Side-chain edits in a minibinder against peptide deformylase

A cysteine marks this site on peptide deformylase: it helps hold the metal with which the enzyme removes formyl groups from new proteins. The binder is a helical miniprotein of 77 residues. All structures and changes in binding described here come from computation, not measurement.

Target sequence: MTIKPLIILPDPVLRQVSTPVETIDADIRRLADDMLETMYDAPGIGLAAIQIGVPKRLLVLDVTKEGEEKQPLVFINPKVVRSSEERSVYEEGCLSIPDYYAEVERPAAITVEYVDREGKEQAVEAEGLLATCLQHEIDHLNGVLFIDYISKLKRDMVIRRFTKAAKTRGAKAI

Starting binder sequence: KLSKRKIARKLKKFARKYPNDVEKLKDKVVSLFRSQGYDVTKKDERMVKKIAKRFRREKLSDRKFVHHIFRYFFGYM

Folding the sequences together gives this model.
């Protein structure tokens, strides 16, 4: 299992729409394991494959608290098939937009159909942190970032800040 | 109640001030969360102390220290 570099805003890779996983093979399972290790090391509770530069419809998450027994989940080709009318607001952050937080309003509960790492079709009814995390990670698969839900002015300021920071990192790289 | 941005800023200051004093760093983090109305249990205190020990042992950046605290209390996506 390998820690993969995270793709950071404003890298345009984060805007790619991921393509379906056609075959669940050893390479896909290895990718999911690398993503879980990357997620835990960051640390985070969720990660989409595009965040490590792989435009496949694959995400991983574990919403358990650190110190509790880990319960990693792998979602392949996930699709939201029901969203509640009830909404909730959560102050979100993202591994690809470090040290930035904003309130995002989302459906409070969802039903997601997906394929697990063994190739079995599954459905989950999610609420609370799991619902927030799933929607956040599924958005990544569609090239959507949580900053897309804040005002255009604020989003543009965040992108400018990260663009400036990327130039500084590029100047120091090597 | 402080925003996550302001909590993160305070945690970074604690990490910079007490990088080698595990007990003091733990106390400052716990005190901050209690001041914000969080019910910080004995289990939570033990986890904060484990994170502070790891911060010293692995020489984590202050940003990574904050992310471990945030992952534990809030989740970090």
């Amino acid at each position: 299992m390998t820690i993969k570099p995270l793709i950071i805003l404003p890298d345009p890779v984060l805007r790619q729409v991921s393509t379906p996983v056609e075959t669940i093979d050893a390479d896909i399972r290895r990718l999911a394991d690398d993503m879980l290790e990357t997620m835990y090391d960051a640390p985070g509770i969720g990660l989409a494959a595009i965040q490590i530069g792989v435009p496949k419809r694959l995400l991983v998450l574990d919403v358990t608290k650190e110190g509790e027994e880990k319960q990693p989940l792998v979602f392949i080709n996930p699709k939201v098939v029901r969203s509640s009318e009830e909404r909730s607001v959560y102050e979100e952050g993202c591994l690809s937009i470090p040290d930035y937080y904003a309130e995002v309003e989302r459906p409070a509960a969802i039903t997601v159909e997906y394929v697990d790492r063994e190739g079995k079709e599954q459905a989950v009814e999610a609420e609370g942190l799991l619902a927030t995390c799933l929607q956040h990670e599924i958005d990544h698969l569609n090239g959507v970032l949580f900053i897309d839900y804040i005002s255009k002015l604020k989003r543009d300021m965040v992108i400018r800040r990260f663009t400036k920071a990327a130039k500084t990192r590029g100047a120091k790289a090597i | 109640k402080l925003s996550k941005r302001k909590i993160a800023r305070k945690l970074k200051k604690f990490a910079r001030k007490y990088p080698n004093d595990v007990e003091k760093l733990k106390d400052k983090v716990v005190s901050l969360f209690r001041s914000q109305g969080y019910d910080v249990t004995k289990k939570d205190e033990r986890m904060v102390k484990k994170i502070a020990k790891r911060f010293r042992r692995e020489k984590l950046s202050d940003r990574k220290f904050v992310h471990h605290i945030f992952r534990y209390f809030f989740g970090y996506m």

The binder's fourth helix lies across the target's loops and ends in a short tail beside that cysteine, C94. Its first helix faces target E91, D99 and Y101, and its third faces the target loop from K65 to E68. Each mutant is made from, and compared with, the best design so far, called the template.

The first mutant combines R5L, K43E and Y72G, and it scores level with the template. Binder position 5 no longer puts a positive charge near target R161, but position 43 trades a salt bridge with target E68 for a like-charge pairing. Glycine at 72 gives up most of the tyrosine's packing against target K65 and E66, while binder D44 gains a salt bridge with K65. Gains and losses may cancel, and none of the edits is kept.

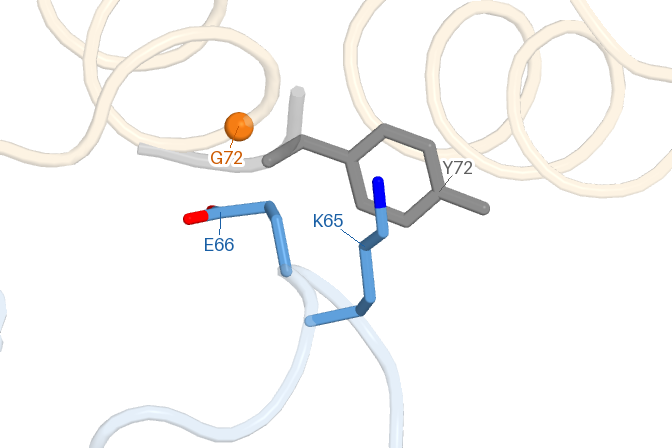
Y72G beside target K65 and E66, with the old side chain in gray, the new one in orange and target residues in blue. The close-ups each come from a single predicted structure, whose polar contacts are dashed; a bond that most other predictions lack is treated as absent in the text.

With Y76M, the modelled interaction gets weaker. This tail position keeps its backbone hydrogen bond to target I45, but the methionine leans on target Y101 instead of covering G93, C94 and L95. The broad tyrosine ring probably fits that stretch of the target better than a thin, flexible chain, and Y76 stays.

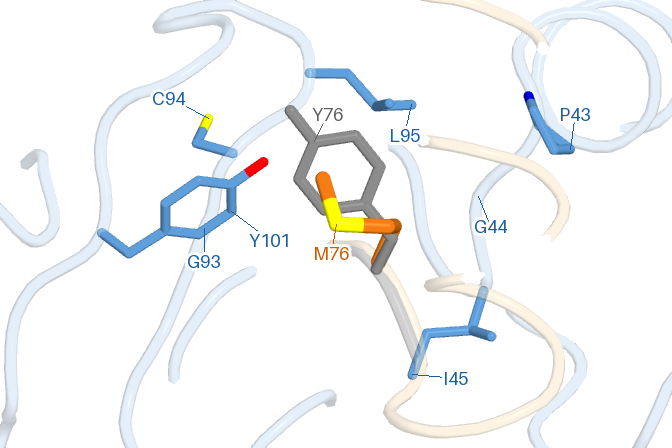
Y76M among target I45, G93, C94, L95 and Y101.

Together, R5Y, F70Y and M77I score far below the template and are dropped. The mutant cannot be placed reliably on the target, so there are no new contacts to interpret. In the template, binder F70 rests against target Y101, and binder M77 reaches into a pocket that includes I45, E92, T132, C133 and H136. Branched isoleucine might fit there poorly, but the loss cannot be assigned to one edit.

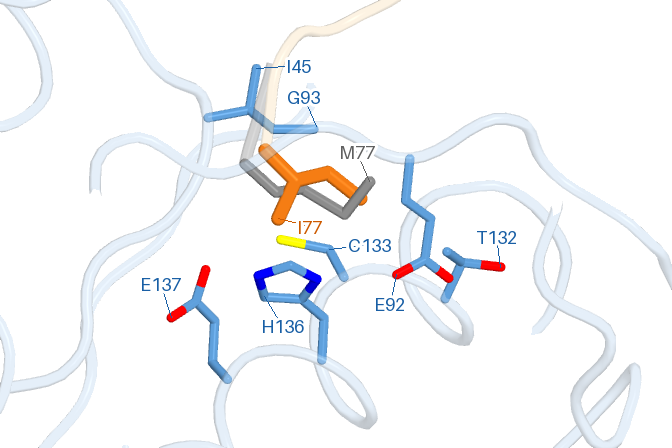
M77I with target I45, E92, T132, C133 and H136 around it.

K12E, in the first helix, is computed to be unfavorable. The lysine forms a salt bridge with target D99, whereas the glutamate finds no lasting partner. Losing that pairing and presenting an acid to an acidic patch is the likely cost, so the template is unchanged.

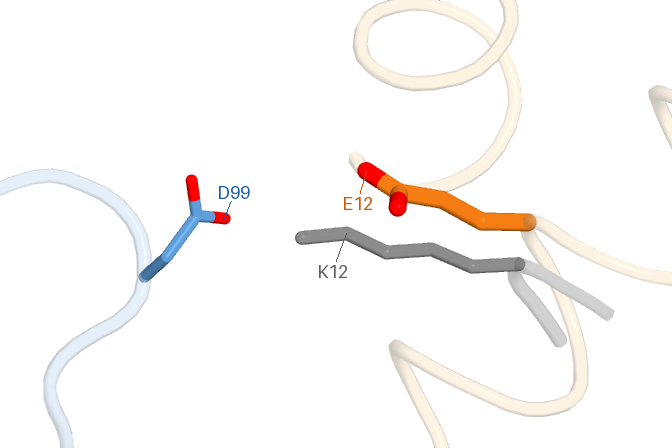
K12E opposite target D99.

The F70N mutant is predicted to bind more weakly. Asparagine, here in the fourth helix, hydrogen-bonds to target Y101 where phenylalanine packs against it. Nearby contacts also shift: binder H67 loses its hydrogen bond to target D99, and binder R71 gains a salt bridge with target E66. A polar link seems a poor substitute for covering Y101 with a nonpolar ring, and F70 is retained.

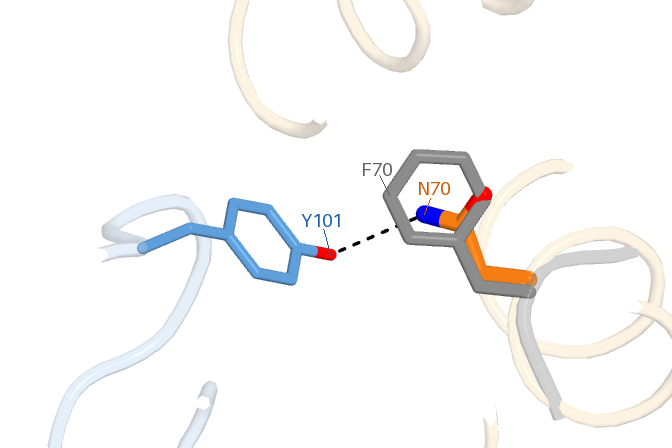
F70N next to target Y101.

H68M, Y72N and F74Y, all in the fourth helix, give a mutant that is far inferior by the score. Its position on the target is too uncertain to show why. The original residues touch separate parts of the target, with H68 against P43, Y72 against K65 and E66, and the F74 backbone bonded to Y90. Any of these could be disturbed, and the whole set is discarded.

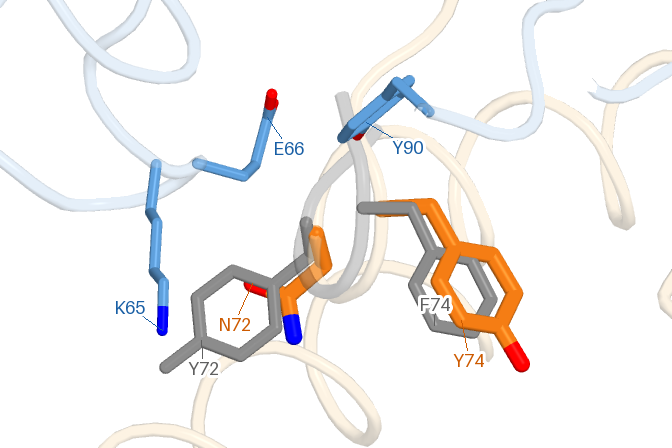
Y72N and F74Y with target K65, E66 and Y90.

Y72R is predicted to bind more tightly. Like the tyrosine, the arginine lies against target E66, but it also hydrogen-bonds to that residue's backbone and forms a salt bridge with target E68. In the third helix, binder I51 comes into contact with E66 as binder M47 moves to target G67. A long, positively charged side chain appears well suited to this acidic loop, offering packing along its stem and polar bonds at its tip. This mutant becomes the template.

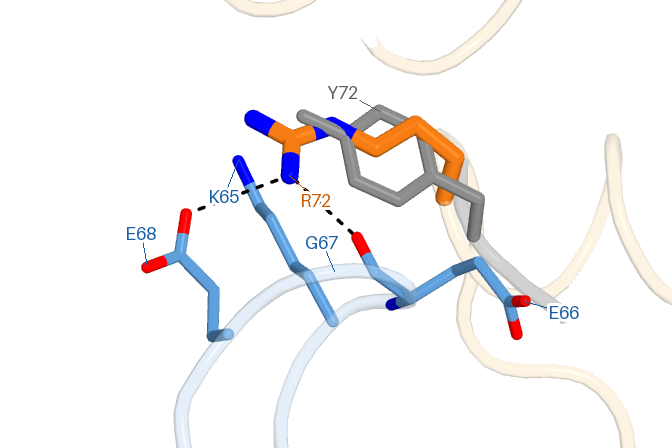
Y72R along target K65, E66, G67 and E68.

H68Y leaves the modelled interaction about as strong as before. Both rings sit against target P43 and E66. The histidine's hydrogen bond to E66 disappears, while binder R71 picks up bonds to the backbone of target G44 and D62, which may compensate. The template keeps H68.

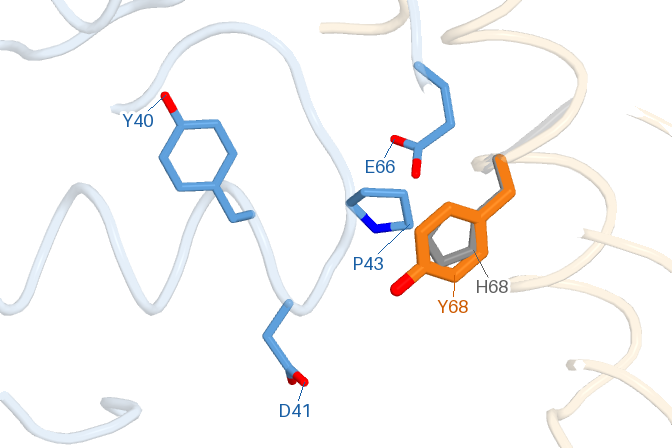
H68Y near target Y40, D41, P43 and E66.

The combination of H68L, R72Y and M77F is computed to be strongly unfavorable. Leucine at 68 still touches target P43 but lets go of E66, and tyrosine at 72 meets target K65 without the arginine's bonds to E66 and E68. Phenylalanine occupies much the same pocket as M77, though without the backbone hydrogen bond to target L95. Undoing Y72R plausibly explains part of the drop, but the edits are not separated, and none is carried forward.

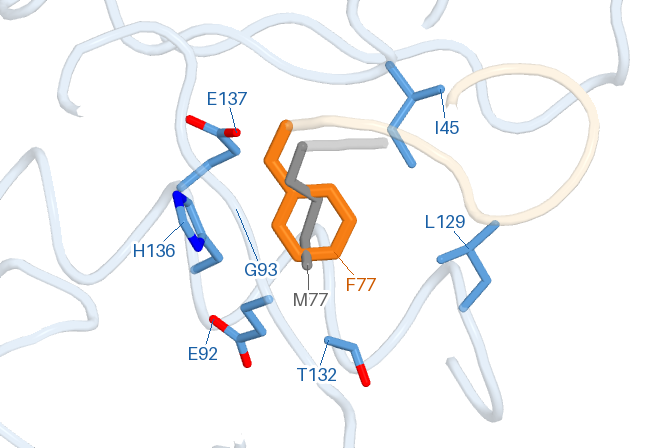
M77F amid target I45, E92, L129, T132 and H136.

K12Y scores above the template. The salt bridge with target D99 gives way to a hydrogen bond and packing against the same residue. Read alongside K12E, this suggests that binder position 12 benefits from engaging D99 but needs no positive charge to do so, perhaps because a ring supplies a firmer surface than a mobile lysine. Y12 joins R72 in the template.

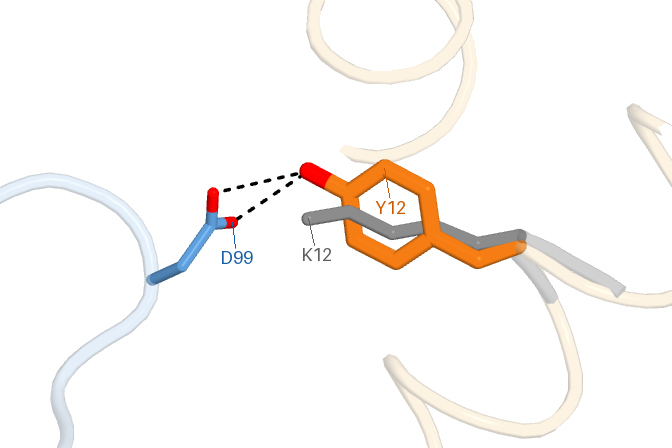
K12Y beside target D99.

M77A is inferior by the score. The binder's terminal methionine nestles among target I45, E92, T132, C133 and H136, while alanine only grazes target L95. The short side chain presumably leaves the pocket empty and forfeits that buried surface, so M77 stays.

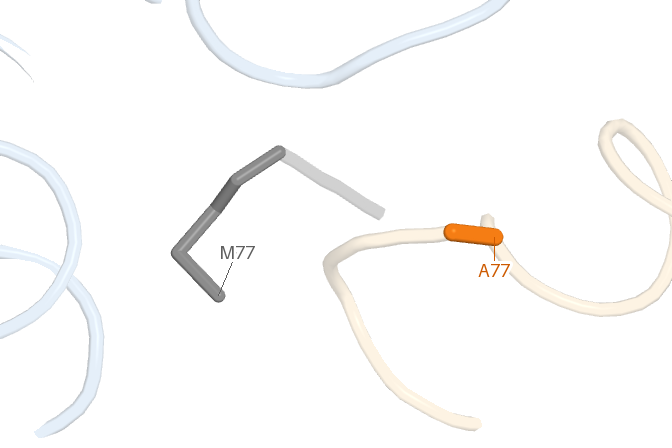
M77A, with the old binder superimposed on the new pose.

With K4N, predicted binding is essentially unchanged. Asparagine at this first-helix position preserves the hydrogen bonds and packing with target E91 but no longer reaches target Y101. The backbone of binder R5 gains a bond to E91 as well. The lysine's charge therefore seems dispensable, although the edit brings no advantage and is not adopted.

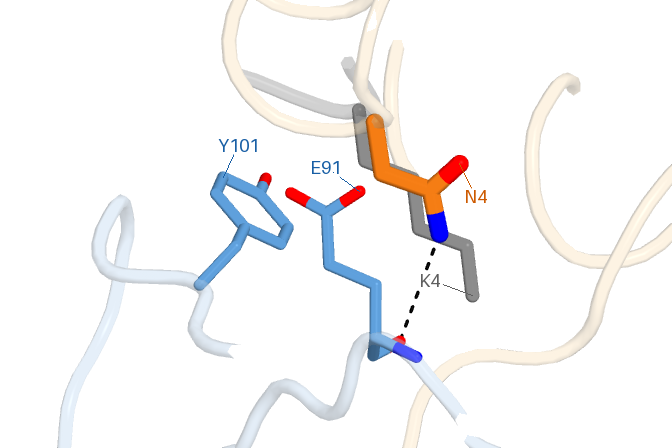
K4N with target E91 and Y101.

When R71L, R72K and F74I are made together, the modelled interaction gets much weaker. In the template, R71 forms salt bridges with target D62 and E66 and bonds to the backbone of target T64. Leucine can do neither and settles against target P43 and G44. Lysine at 72 keeps the charge and the packing on E66, yet loses the backbone bond there and the salt bridge with target E68. Position 74 gives up only a glancing contact with target L129. The lost arginine network is the likeliest cause, though no edit is tested alone, and the template stands.

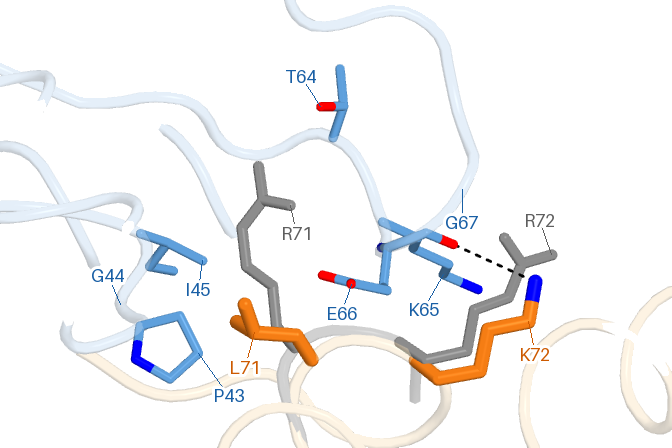
R71L and R72K by target P43 to I45 and T64 to G67.

A mutant carrying K4L, M47V and H68Y is superior by the score. L4 keeps its backbone hydrogen bond to target E91 and packs against E91 and Y101, giving up the lysine's bond to the E91 backbone. V47 touches target E66 as well as G67. Y68 again loses the histidine's bond to E66, while binder R71 bonds to the target backbone at G44 and D62, and binder K64 does so at D41. H68Y alone makes little difference, which hints at better nonpolar packing at 4 or 47, or at a joint effect. All three edits enter the template.

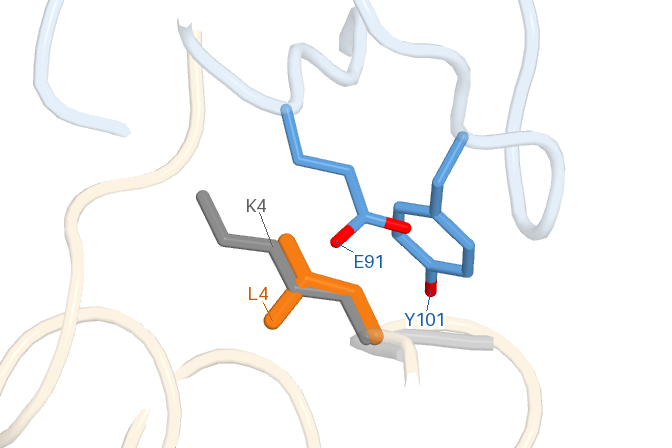
K4L alongside target E91 and Y101.

Y76S scores below the template. Serine preserves the backbone hydrogen bond with target I45 but loses the ring's packing against target G93, C94, L95 and Y101, along with its bond to the C94 backbone. As with Y76M, the main-chain link survives while predicted binding suffers, which points to the tyrosine side chain itself. Y76 is kept.

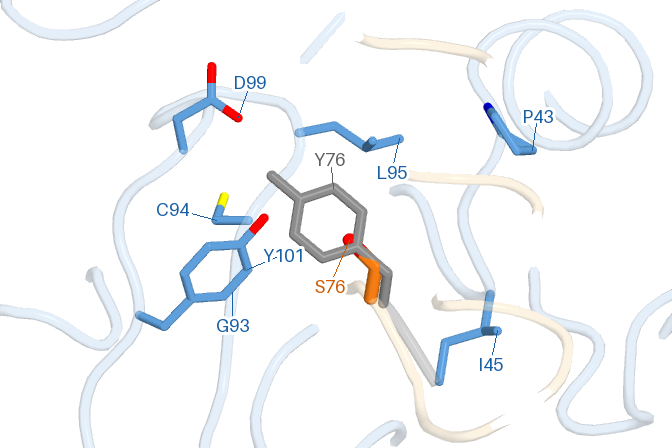
Y76S among target I45, G93, C94, L95 and Y101.

L4V is computed to be neutral. Valine repeats the leucine's backbone bond to target E91 and its packing against E91 and Y101, and binder R5 now also touches Y101. The position appears tolerant of a smaller side chain, and the template retains L4.

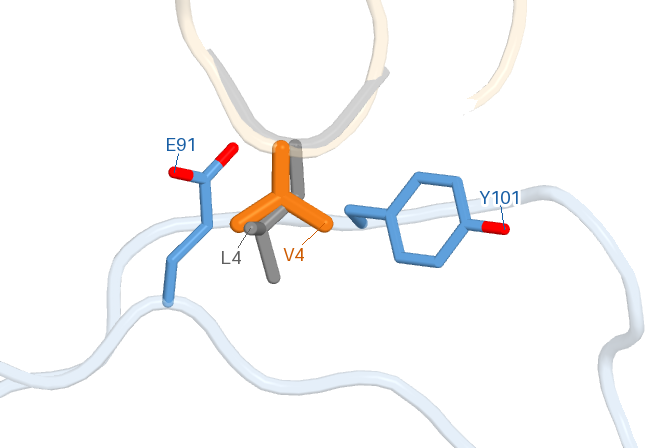
L4V facing target E91 and Y101.

Y68H, a return to the starting residue, scores about the same as the template. Histidine recovers its hydrogen bond to target E66, while binder K64 and R71 lose their bonds to the target backbone at D41, G44 and D62. This mirrors the earlier exchange and suggests that the gain from K4L, M47V and H68Y does not depend on the tyrosine. Y68 remains in place.

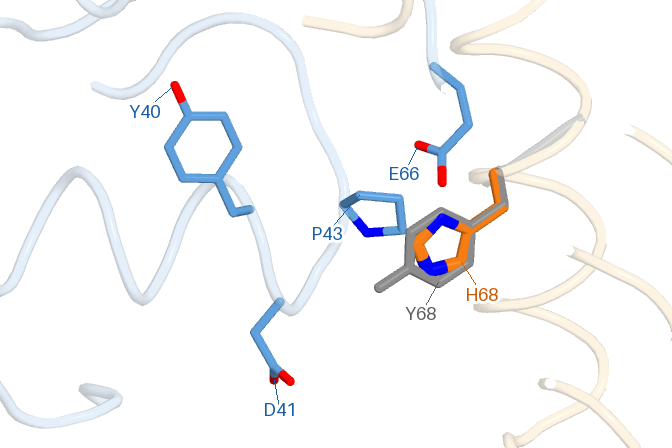
Y68H near target Y40, D41, P43 and E66.

R46K makes no appreciable difference to predicted binding. Neither side chain at this third-helix position holds a lasting contact with the target, and the charge is conserved, so little effect would be expected. The edit is not taken up.

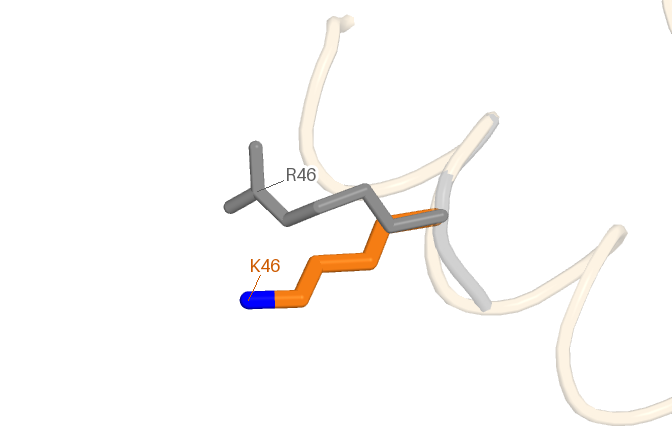
R46K on the binder, with no target residue near enough to be drawn.

The best design overall is the template formed by adding K4L, M47V and H68Y to Y72R and K12Y. It scores far above the starting binder, and its interface is modelled with confidence.

Final binder sequence: KLSLRKIARKLYKFARKYPNDVEKLKDKVVSLFRSQGYDVTKKDERVVKKIAKRFRREKLSDRKFVHYIFRRFFGYM

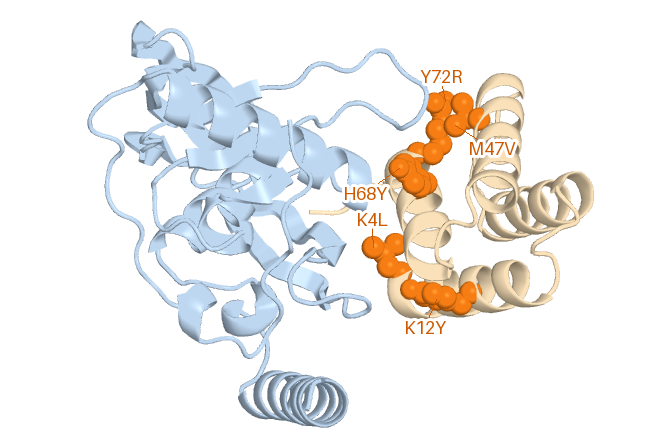
The final complex, with the target in pale blue, the binder in pale orange and side chains that differ from the start as orange spheres.

On this target, the predictions favor a binder whose tail fills the site around C94. That means tyrosine at binder position 76, covering target G93 to L95, and a long nonpolar side chain at 77, where methionine reaches target I45, T132, C133 and H136. Methionine or serine at 76 and alanine at 77 each weaken predicted binding. Isoleucine and phenylalanine at 77 appear only in poorly scoring combinations, so their own effects are unresolved.

Along the target's acidic loop from D62 to E68, the predictions favor arginine at binder position 72 and probably at 71, where the evidence comes from contacts and a combined mutant. Both pair with carboxylates while bonding to exposed backbone. At target D99 and Y101, aromatic side chains fare best among those tried: tyrosine at binder position 12 and phenylalanine at 70. An acid at 12 or a small polar residue at 70 is best avoided.

There is more freedom elsewhere. Leucine and valine score alike at binder position 4, as do histidine and tyrosine at 68 and arginine and lysine at 46, while valine at 47 belongs to a favorable combination but is never tested alone. The largest predicted losses all come from changing several residues in the fourth helix and tail at once, so that region is better explored one edit at a time.